The target is the addiction module toxin RelE from Pseudomonadota.

Target sequence: MPEKKPLEWSPRAQRNIESIRDYIAVDNPVAAQSVLGEIRRVAESLRNFPMMGHAGERVGTRELVLSKYPYTLIYRLTPKKIGIVAVTHQSRKYLS

Starting minibinder sequence: MSKKKREILRLVSFIKNQIEDGVDFINPKILERYKKKNPKLMKDTRKLLKEAKKGDISEKLLKKLKKVKKRLVKFFEPVYKENDANE

This is the structural model for those sequences.
């Protein structure tokens, strides 16, 4: 197996997942854990399949849309690493 | 929401995300060198975002947002290329 690139989370991406957890956990702590688990699982799969996402609208990024939940992982793929720069909810993309 | 307002919001979101998130995992010395080559871009960008925050829905604002988006794309492409080459 070729060596996998390390997966890193930016401070913003860490705040994004914490906000998602906190928002959901108010009403459903079990669902919050399921959503976070899926986000982490999908992000980890990028180490095996770094080109799985599509070229992002943001220059220099790629986007991977989660199938189970309406979230998108926005990441940079560099020669040495995979950097998660943000996790966004589809509905918050268009609201001010 | 009108089509124009929706397009303005999309462009504002792109621009904000590019200057905030698009700098993650970039060597700051490389980024700063490129900013020095185009010192107005970040200033123009932040001024335009302030203008957009006032809620103006004009063709003039829309044109400015489209121009800044193009300038940012052109600015960041070589930044990422150099950063990755030196990683």
């Amino acid at each position: 197996m070729p060596e996998k690139k390390p997966l890193e989370w930016s401070p913003r991406a860490q705040r994004n997942i914490e906000s998602i957890r906190d928002y959901i956990a108010v009403d459903n702590p079990v669902a919050a854990q399921s959503v976070l688990g899926e986000i982490r699982r999908v992000a980890e799969s990028l180490r095996n399949f770094p080109m799985m996402g599509h070229a992002g609208e943001r220059v220099g990024t790629r986007e991977l849309v989660l199938s189970k939940y309406p979230y998108t992982l926005i990441y940079r793929l560099t020669p040495k690493k995979i950097g998660i720069v943000a996790v966004t909810h589809q509905s918050r993309k268009y609201l001010s | 929401m009108s089509k124009k307002k929706r397009e303005i919001l999309r462009l504002v979101s792109f621009i904000k995300n590019q200057i905030e998130d698009g700098v993650d995992f970039i060597n700051p010395k490389i980024l700063e060198r490129y900013k020095k080559k185009n010192p107005k871009l970040m200033k123009d960008t932040r001024k335009l975002l302030k203008e957009a925050k006032k809620g103006d829905i004009s063709e003039k604002l829309l044109k400015k947002l489209k121009k800044v988006k193009k300038r940012l794309v052109k600015f960041f492409e070589p930044v990422y290329k150099e950063n990755d080459a030196n990683e």

Every structure and outcome here is a computed prediction, not a laboratory measurement.

Does predicted binding rise after the binder mutation Gln18Phe?

No, it falls, so the starting design remains the parent sequence, the best so far and the base for further mutations. Gln18, in the binder's first helix, hydrogen-bonds to the backbone of target Val59. A phenylalanine side chain cannot make that bond, which may explain the decline, though the variant has no reliable placement on the target.

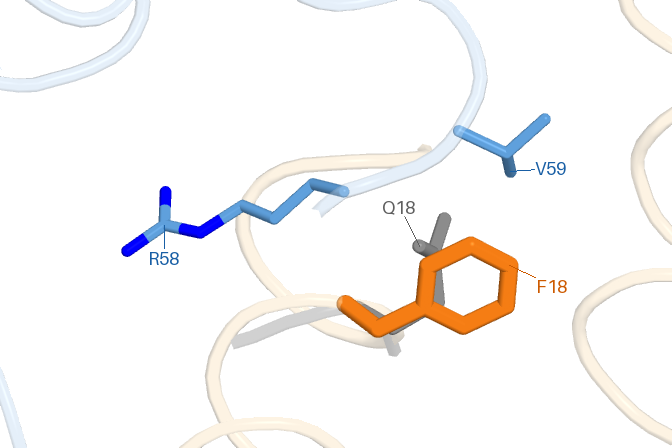
Gln18Phe, with the old side chain in gray, the new one in orange, and target Arg58 and Val59 in blue. In every panel, a dashed line is a polar contact in that particular model; the description keeps to bonds found in a majority of the models.

Is Asp84Tyr predicted to be beneficial, detrimental, or neutral?

Strongly detrimental, and the parent sequence stays. Asp84, in the binder's fourth helix, forms a salt bridge with target Arg76 and rests against target Pro79. Tyrosine removes the charge and adds bulk, either of which could explain why the binding arrangement becomes uncertain.

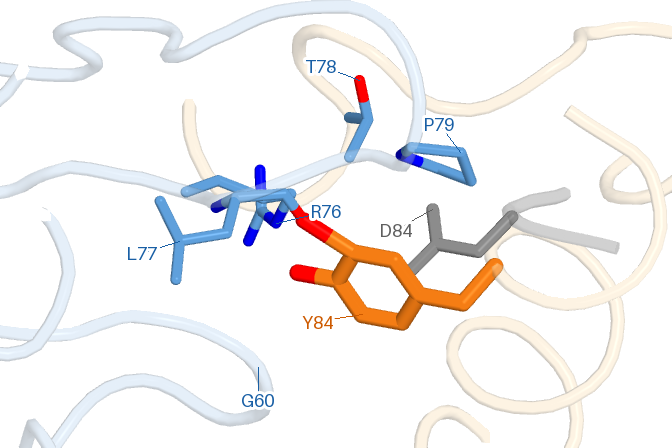
Asp84Tyr beside target Gly60, Arg76, Leu77, Thr78 and Pro79.

Should I expect Tyr80Asn to boost binding?

No, expect a steep decline; the mutation is dropped. From the fourth helix, binder Tyr80 lies against target Val59, Gly60 and Arg76 and hydrogen-bonds to the Val59 backbone. Asparagine is probably too small to cover this patch, although its own contacts cannot be assigned.

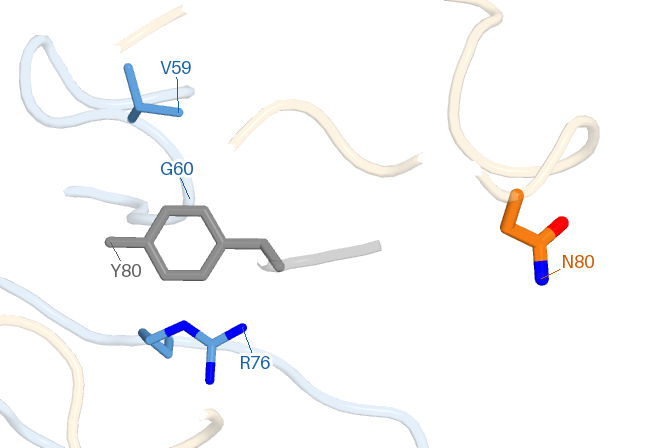
Tyr80Asn overlaid on the parent's pose, with target Val59, Gly60 and Arg76.

Is the Glu77Phe design predicted to bind less well than the parent sequence?

Yes, far less well, and it is discarded. Binder Glu77, in the fourth helix, only grazes target Val59, and the variant yields no dependable complex. So marginal a contact does not explain so large a loss.

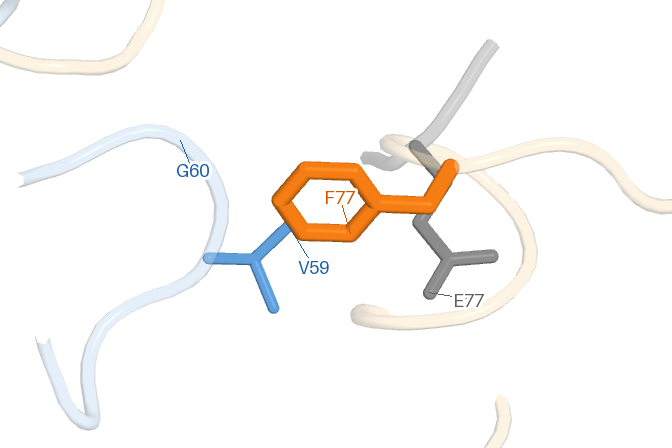
Glu77Phe overlaid on the parent's pose, with target Val59 and Gly60.

Does modelled binding rise after Arg10Phe, Glu20Met and Phe76Met together?

No, it falls sharply, and none is kept. In the binder's first helix, Glu20 forms a salt bridge with target Arg12 and Arg10 brushes target Tyr94; in its fourth, Phe76 skims target Val59. The variant cannot be placed reliably. Losing the bridge may contribute, but the mutations' effects cannot be separated.

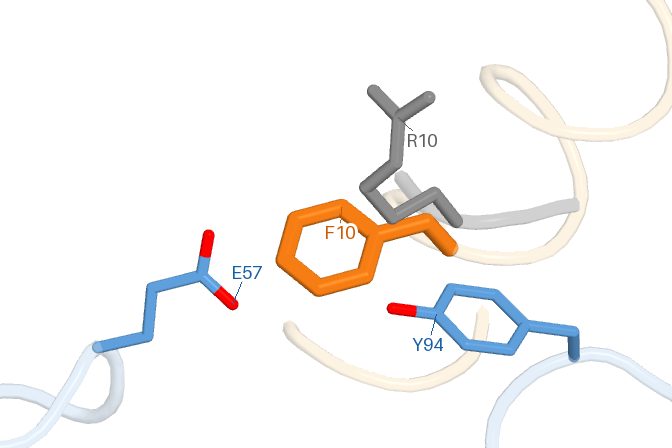
Arg10Phe overlaid on the parent's pose, with target Glu57 and Tyr94.

Which word fits the predicted effect of Asp24Arg: beneficial, detrimental, or neutral?

Detrimental, by a wide margin, so aspartate stays. Binder Asp24 sits in a loop against target Ser10 and Val85. Arginine's position is unresolved, but a long, positive side chain may be unwelcome near target Arg12.

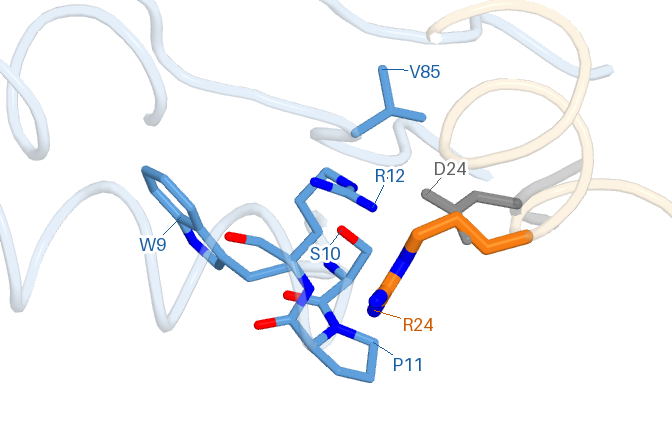
Asp24Arg overlaid on the parent's pose, with target Trp9, Ser10, Pro11, Arg12 and Val85.

Should I expect Glu87Gln to strengthen binding?

No, expect a decline, leaving the parent sequence unchanged. Glu87, the binder's last residue, touches target Thr78 and Lys80 and hydrogen-bonds with both. Glutamine has a similar shape but no charge, so weaker attraction to the lysine is a plausible cause, though the new contacts are uncertain.

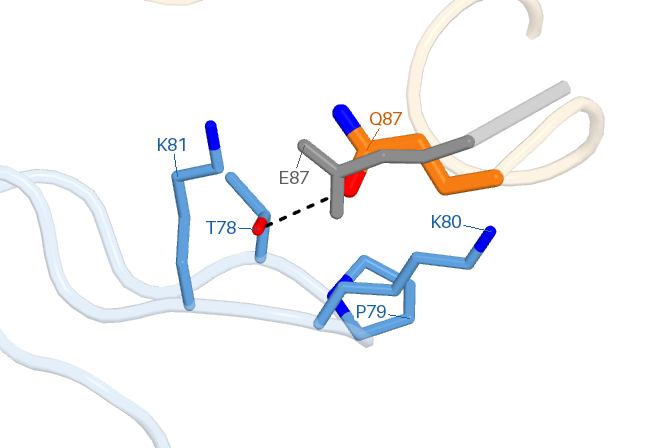
Glu87Gln beside target Thr78, Pro79, Lys80 and Lys81.

Is the Gln18Leu design expected to bind less well than the parent sequence?

Yes, less well, and it is set aside. No trustworthy arrangement emerges. Like phenylalanine, leucine cannot replace glutamine's hydrogen bond to the backbone of target Val59, suggesting that this binder position prefers a polar group.

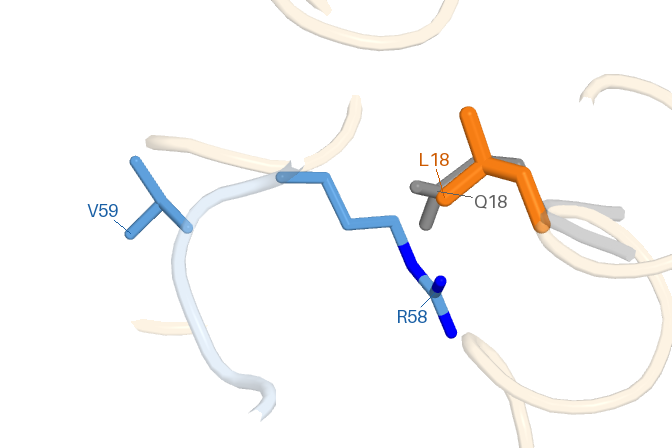
Gln18Leu beside target Arg58 and Val59.

Does computed binding rise after Phe25Tyr?

No, it falls steeply, and phenylalanine stays. This binder loop residue nestles among target Glu8, Ser10, Lys81, Gly83 and Val85. Tyrosine adds only a hydroxyl, yet leaves the complex ill-defined. The site may lack either room or a hydrogen-bond partner for that group.

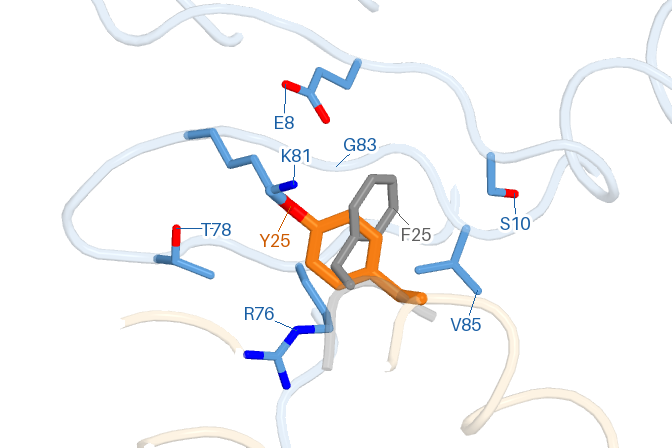
Phe25Tyr among target Glu8, Ser10, Arg76, Thr78, Lys81, Gly83 and Val85.

Is the expected effect of Asn83Leu beneficial, detrimental, or neutral?

Severely detrimental, so it is not retained. Binder Asn83, in the fourth helix, makes only glancing contact with target Arg76, and the hydrophobic replacement gives no reliable placement. The contacts leave this loss unexplained.

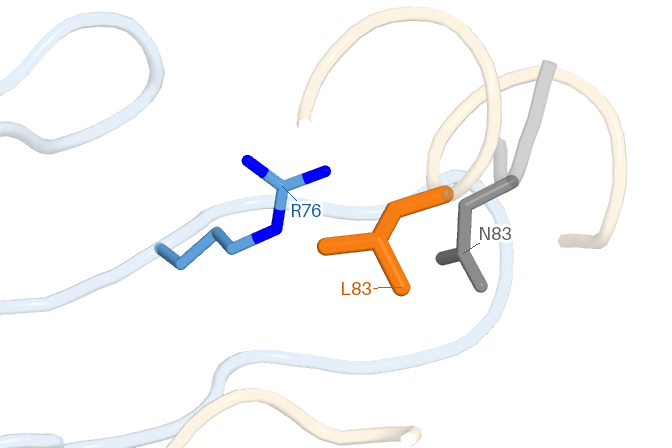
Asn83Leu beside target Arg76.

Should I expect a boost in binding from Asp24Gln?

No, expect a large decline; the parent sequence stands. Aspartate's fit against target Ser10 and Val85 gives way to an uncertain arrangement. Neutral glutamine and positive arginine both fare badly, so the binder may need aspartate's shortness, its negative charge, or both.

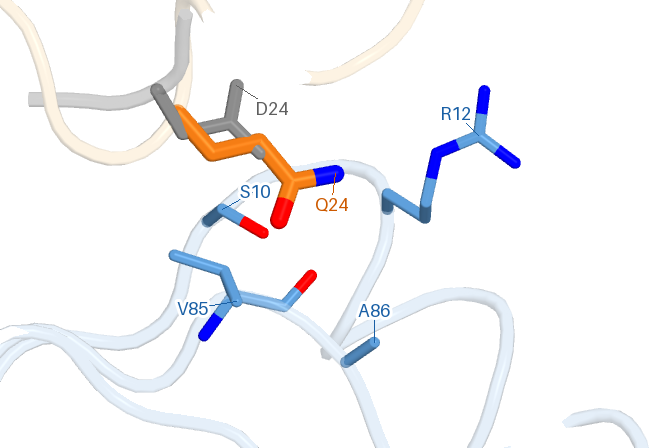
Asp24Gln overlaid on the parent's pose, with target Ser10, Arg12, Val85 and Ala86.

Is the design combining Asn17Asp, Pro78Glu and Glu87Gln predicted to bind less well than the parent sequence?

No, it is predicted to bind better and becomes the new parent sequence. In the binder's first helix, Asp17 keeps asparagine's contact with target Arg58, adds a hydrogen bond to it through its own backbone, and forms a salt bridge with target Arg12. Binder position 78 has no consistent target contact before or after, though removing proline may steady the fourth helix. Binder Gln87 loses glutamate's hydrogen bonds and simply leans on target Pro79 and Lys80.

Elsewhere, binder Phe25 gains contact with target Ile84, while binder Tyr80 loses its hydrogen bond to target Val59. The new salt bridge is an appealing explanation, but no single mutation can be credited.

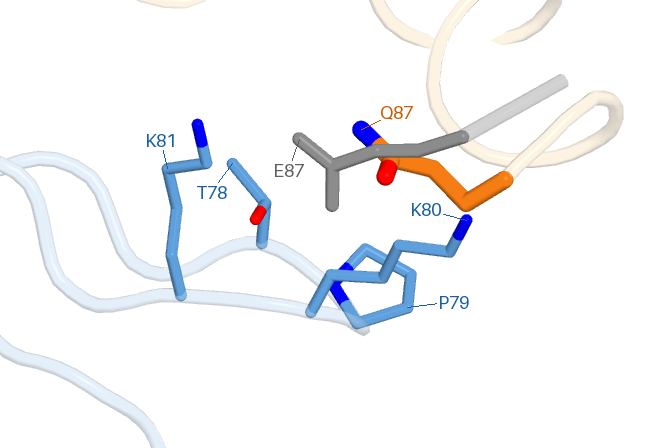
Glu87Gln in the combined design, with target Thr78, Pro79, Lys80 and Lys81.

Does predicted binding rise after Tyr80Phe?

No, it falls, and tyrosine is retained. Either ring lies against target Val59, Gly60 and Arg76, and binder Gln18 even gains contact with that valine. The hydroxyl seems to matter, but the contacts do not show why, since the parent sequence already lacks the Tyr80 hydrogen bond.

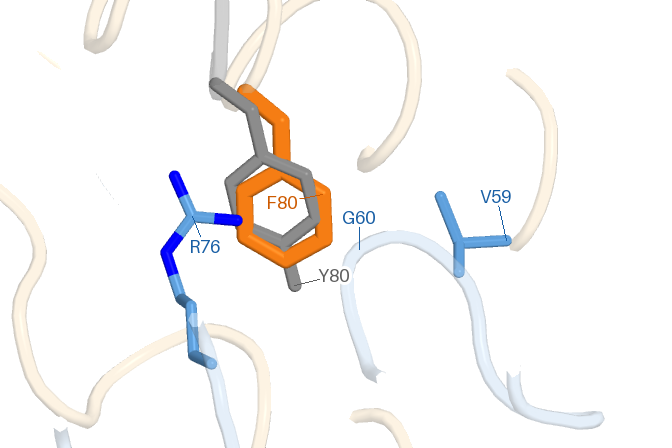
Tyr80Phe beside target Val59, Gly60 and Arg76.

Are Gln18Arg, Glu20Asp and Phe25Tyr together predicted to be beneficial, detrimental, or neutral?

Highly detrimental, and all are dropped. They alter the binder's hydrogen-bond partner for target Val59, shorten the acid that pairs with target Arg12, and add a hydroxyl to the ring beside target Gly83. The resulting contacts are unclear. Phe25Tyr was very harmful alone and might suffice here, but the others may contribute.

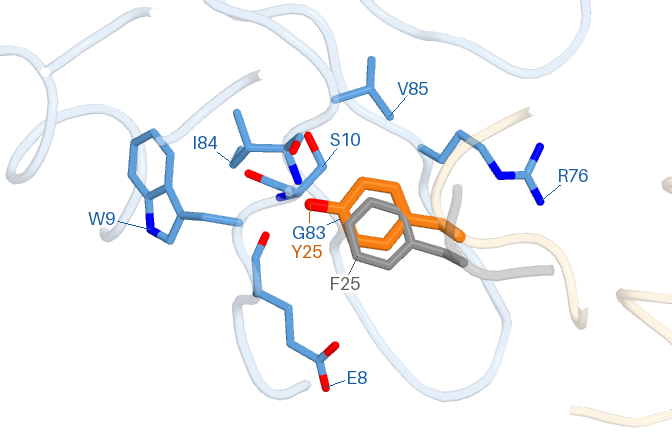
Phe25Tyr overlaid on the parent's pose, with target Glu8, Trp9, Ser10, Arg76, Gly83, Ile84 and Val85.

Should I expect Gln87Glu to boost binding?

Yes, a boost is predicted, and this design becomes the parent sequence. Where glutamine merely touches target Pro79 and Lys80, glutamate restores hydrogen bonds to target Thr78 and the Lys80 backbone. Glutamate is thus favored in both backgrounds, implying that the earlier gain comes from Asn17Asp, Pro78Glu or both, despite Glu87Gln.

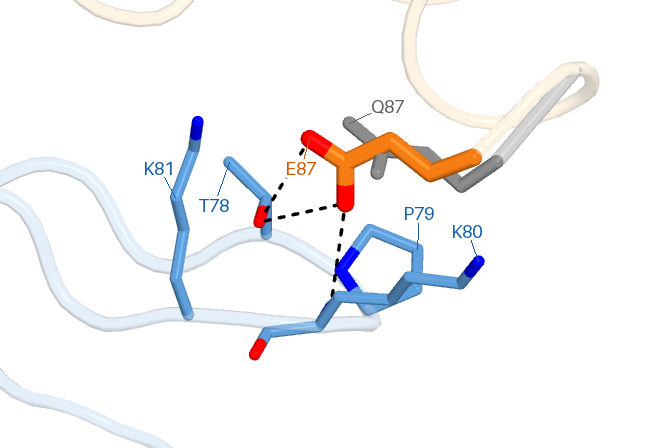
Gln87Glu beside target Thr78, Pro79, Lys80 and Lys81.

Is the Asp84Ser design predicted to bind less well than the parent sequence?

Yes, much less well, so aspartate remains. Serine still touches target Pro79 but loses the salt bridge to target Arg76, and binder Glu77 loses contact with target Val59. New hydrogen bonds from binder Gln18, Asp21 and Asp24 do not compensate. With small serine and bulky tyrosine both unfavorable, the missing charge is the likely common cause.

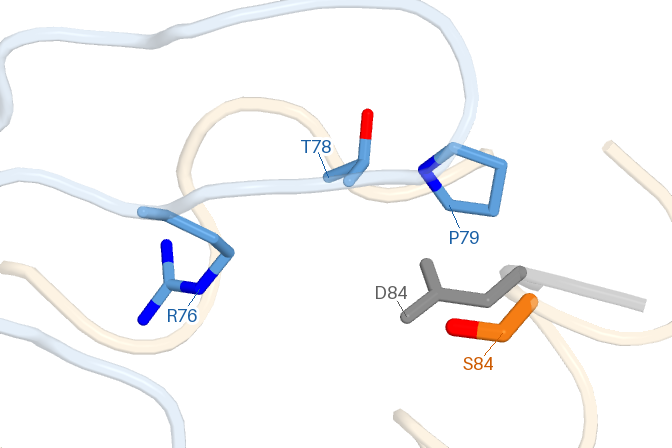
Asp84Ser beside target Arg76, Thr78 and Pro79.

Does modelled binding rise after Asn83Glu?

No, it falls a long way, and the mutation is discarded. Despite its charge, glutamate hardly reaches target Arg76, just like asparagine. Binder Phe14 and Glu77 lose contact with target Arg58 and Val59, respectively, while binder Asp17 and Gln18 gain polar contacts there. These mixed shifts do not clearly explain the loss.

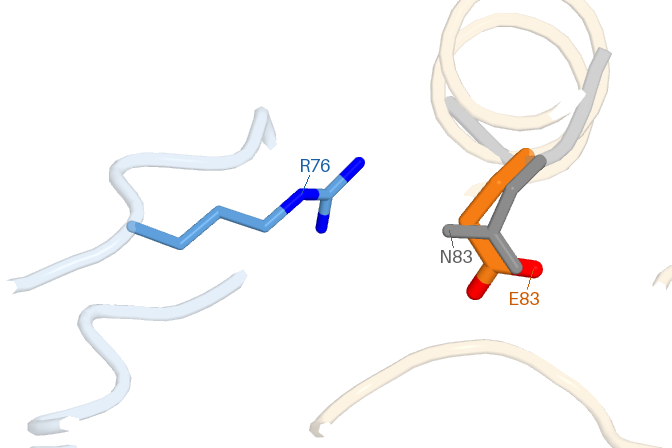
Asn83Glu beside target Arg76.

Is the predicted effect of Phe14Val beneficial, detrimental, or neutral?

Detrimental, so the parent sequence holds. Binder Phe14, in the first helix, rests on target Arg58, whereas valine touches target Glu57 instead. Binder Asp17, Gln18 and Phe76 gain contacts, but apparently not enough to replace an aromatic ring against the arginine.

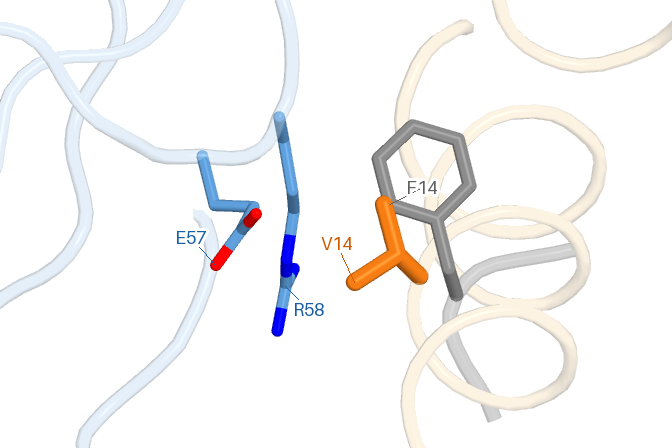
Phe14Val beside target Glu57 and Arg58.

Should I expect Phe14Tyr to improve binding?

Yes, an improvement is predicted, and the mutation is kept. Tyrosine preserves the contact with target Arg58 and adds a hydrogen bond to the backbone of target Val59, while binder Gln18 gains one to that arginine. The hydroxyl probably helps because it finds a partner without sacrificing the ring's packing.

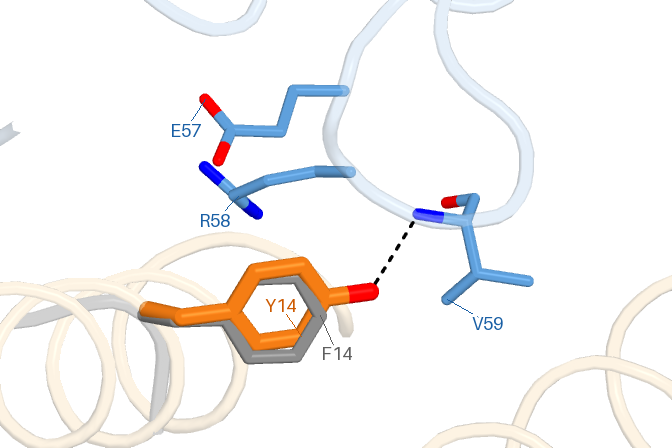
Phe14Tyr beside target Glu57, Arg58 and Val59.

The best design overall carries Phe14Tyr, Asn17Asp and Pro78Glu. It is predicted to bind far better than the starting design, and its interface is modelled with confidence.

Final sequence: MSKKKREILRLVSYIKDQIEDGVDFINPKILERYKKKNPKLMKDTRKLLKEAKKGDISEKLLKKLKKVKKRLVKFFEEVYKENDANE

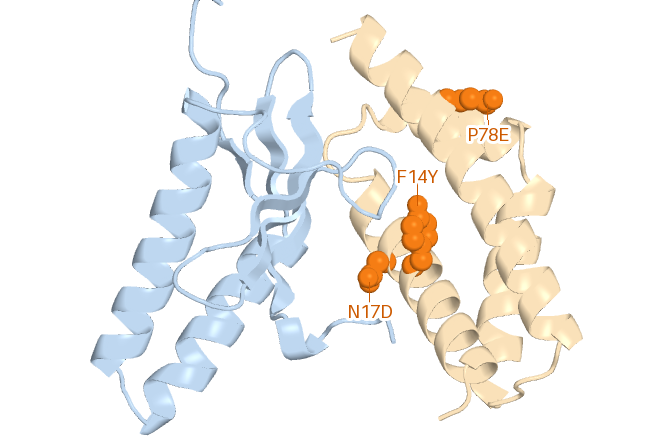
The whole final complex, with the target in pale blue, the binder in pale orange, and side chains that differ from the start as orange spheres.

The predictions favor a binder that meets RelE's basic residues with acids. Binder Asp17, Glu20 and Asp21 gather around target Arg12, Arg15 and Arg58, although none is tested alone. The evidence is more direct for binder Asp84, paired with target Arg76, and binder Glu87, beside target Thr78 and Lys80.

They also favor particular aromatic rings on the binder: tyrosine at 14 against target Arg58 and Val59, tyrosine at 80 over target Val59, Gly60 and Arg76, and phenylalanine at 25 against the target strand bearing Gly83 to Val85. A hydroxyl is preferred at 14 and 80 but strongly disfavored at 25.

The binder changes they discourage are removing the charge at 84 or 87, shrinking the side chain at 14 or 80, making Gln18 hydrophobic, and replacing Asp24 with a longer, nonacidic residue. Glu77 and Asn83 are also best kept, since even these lightly engaged positions suffer large predicted losses with the replacements tried.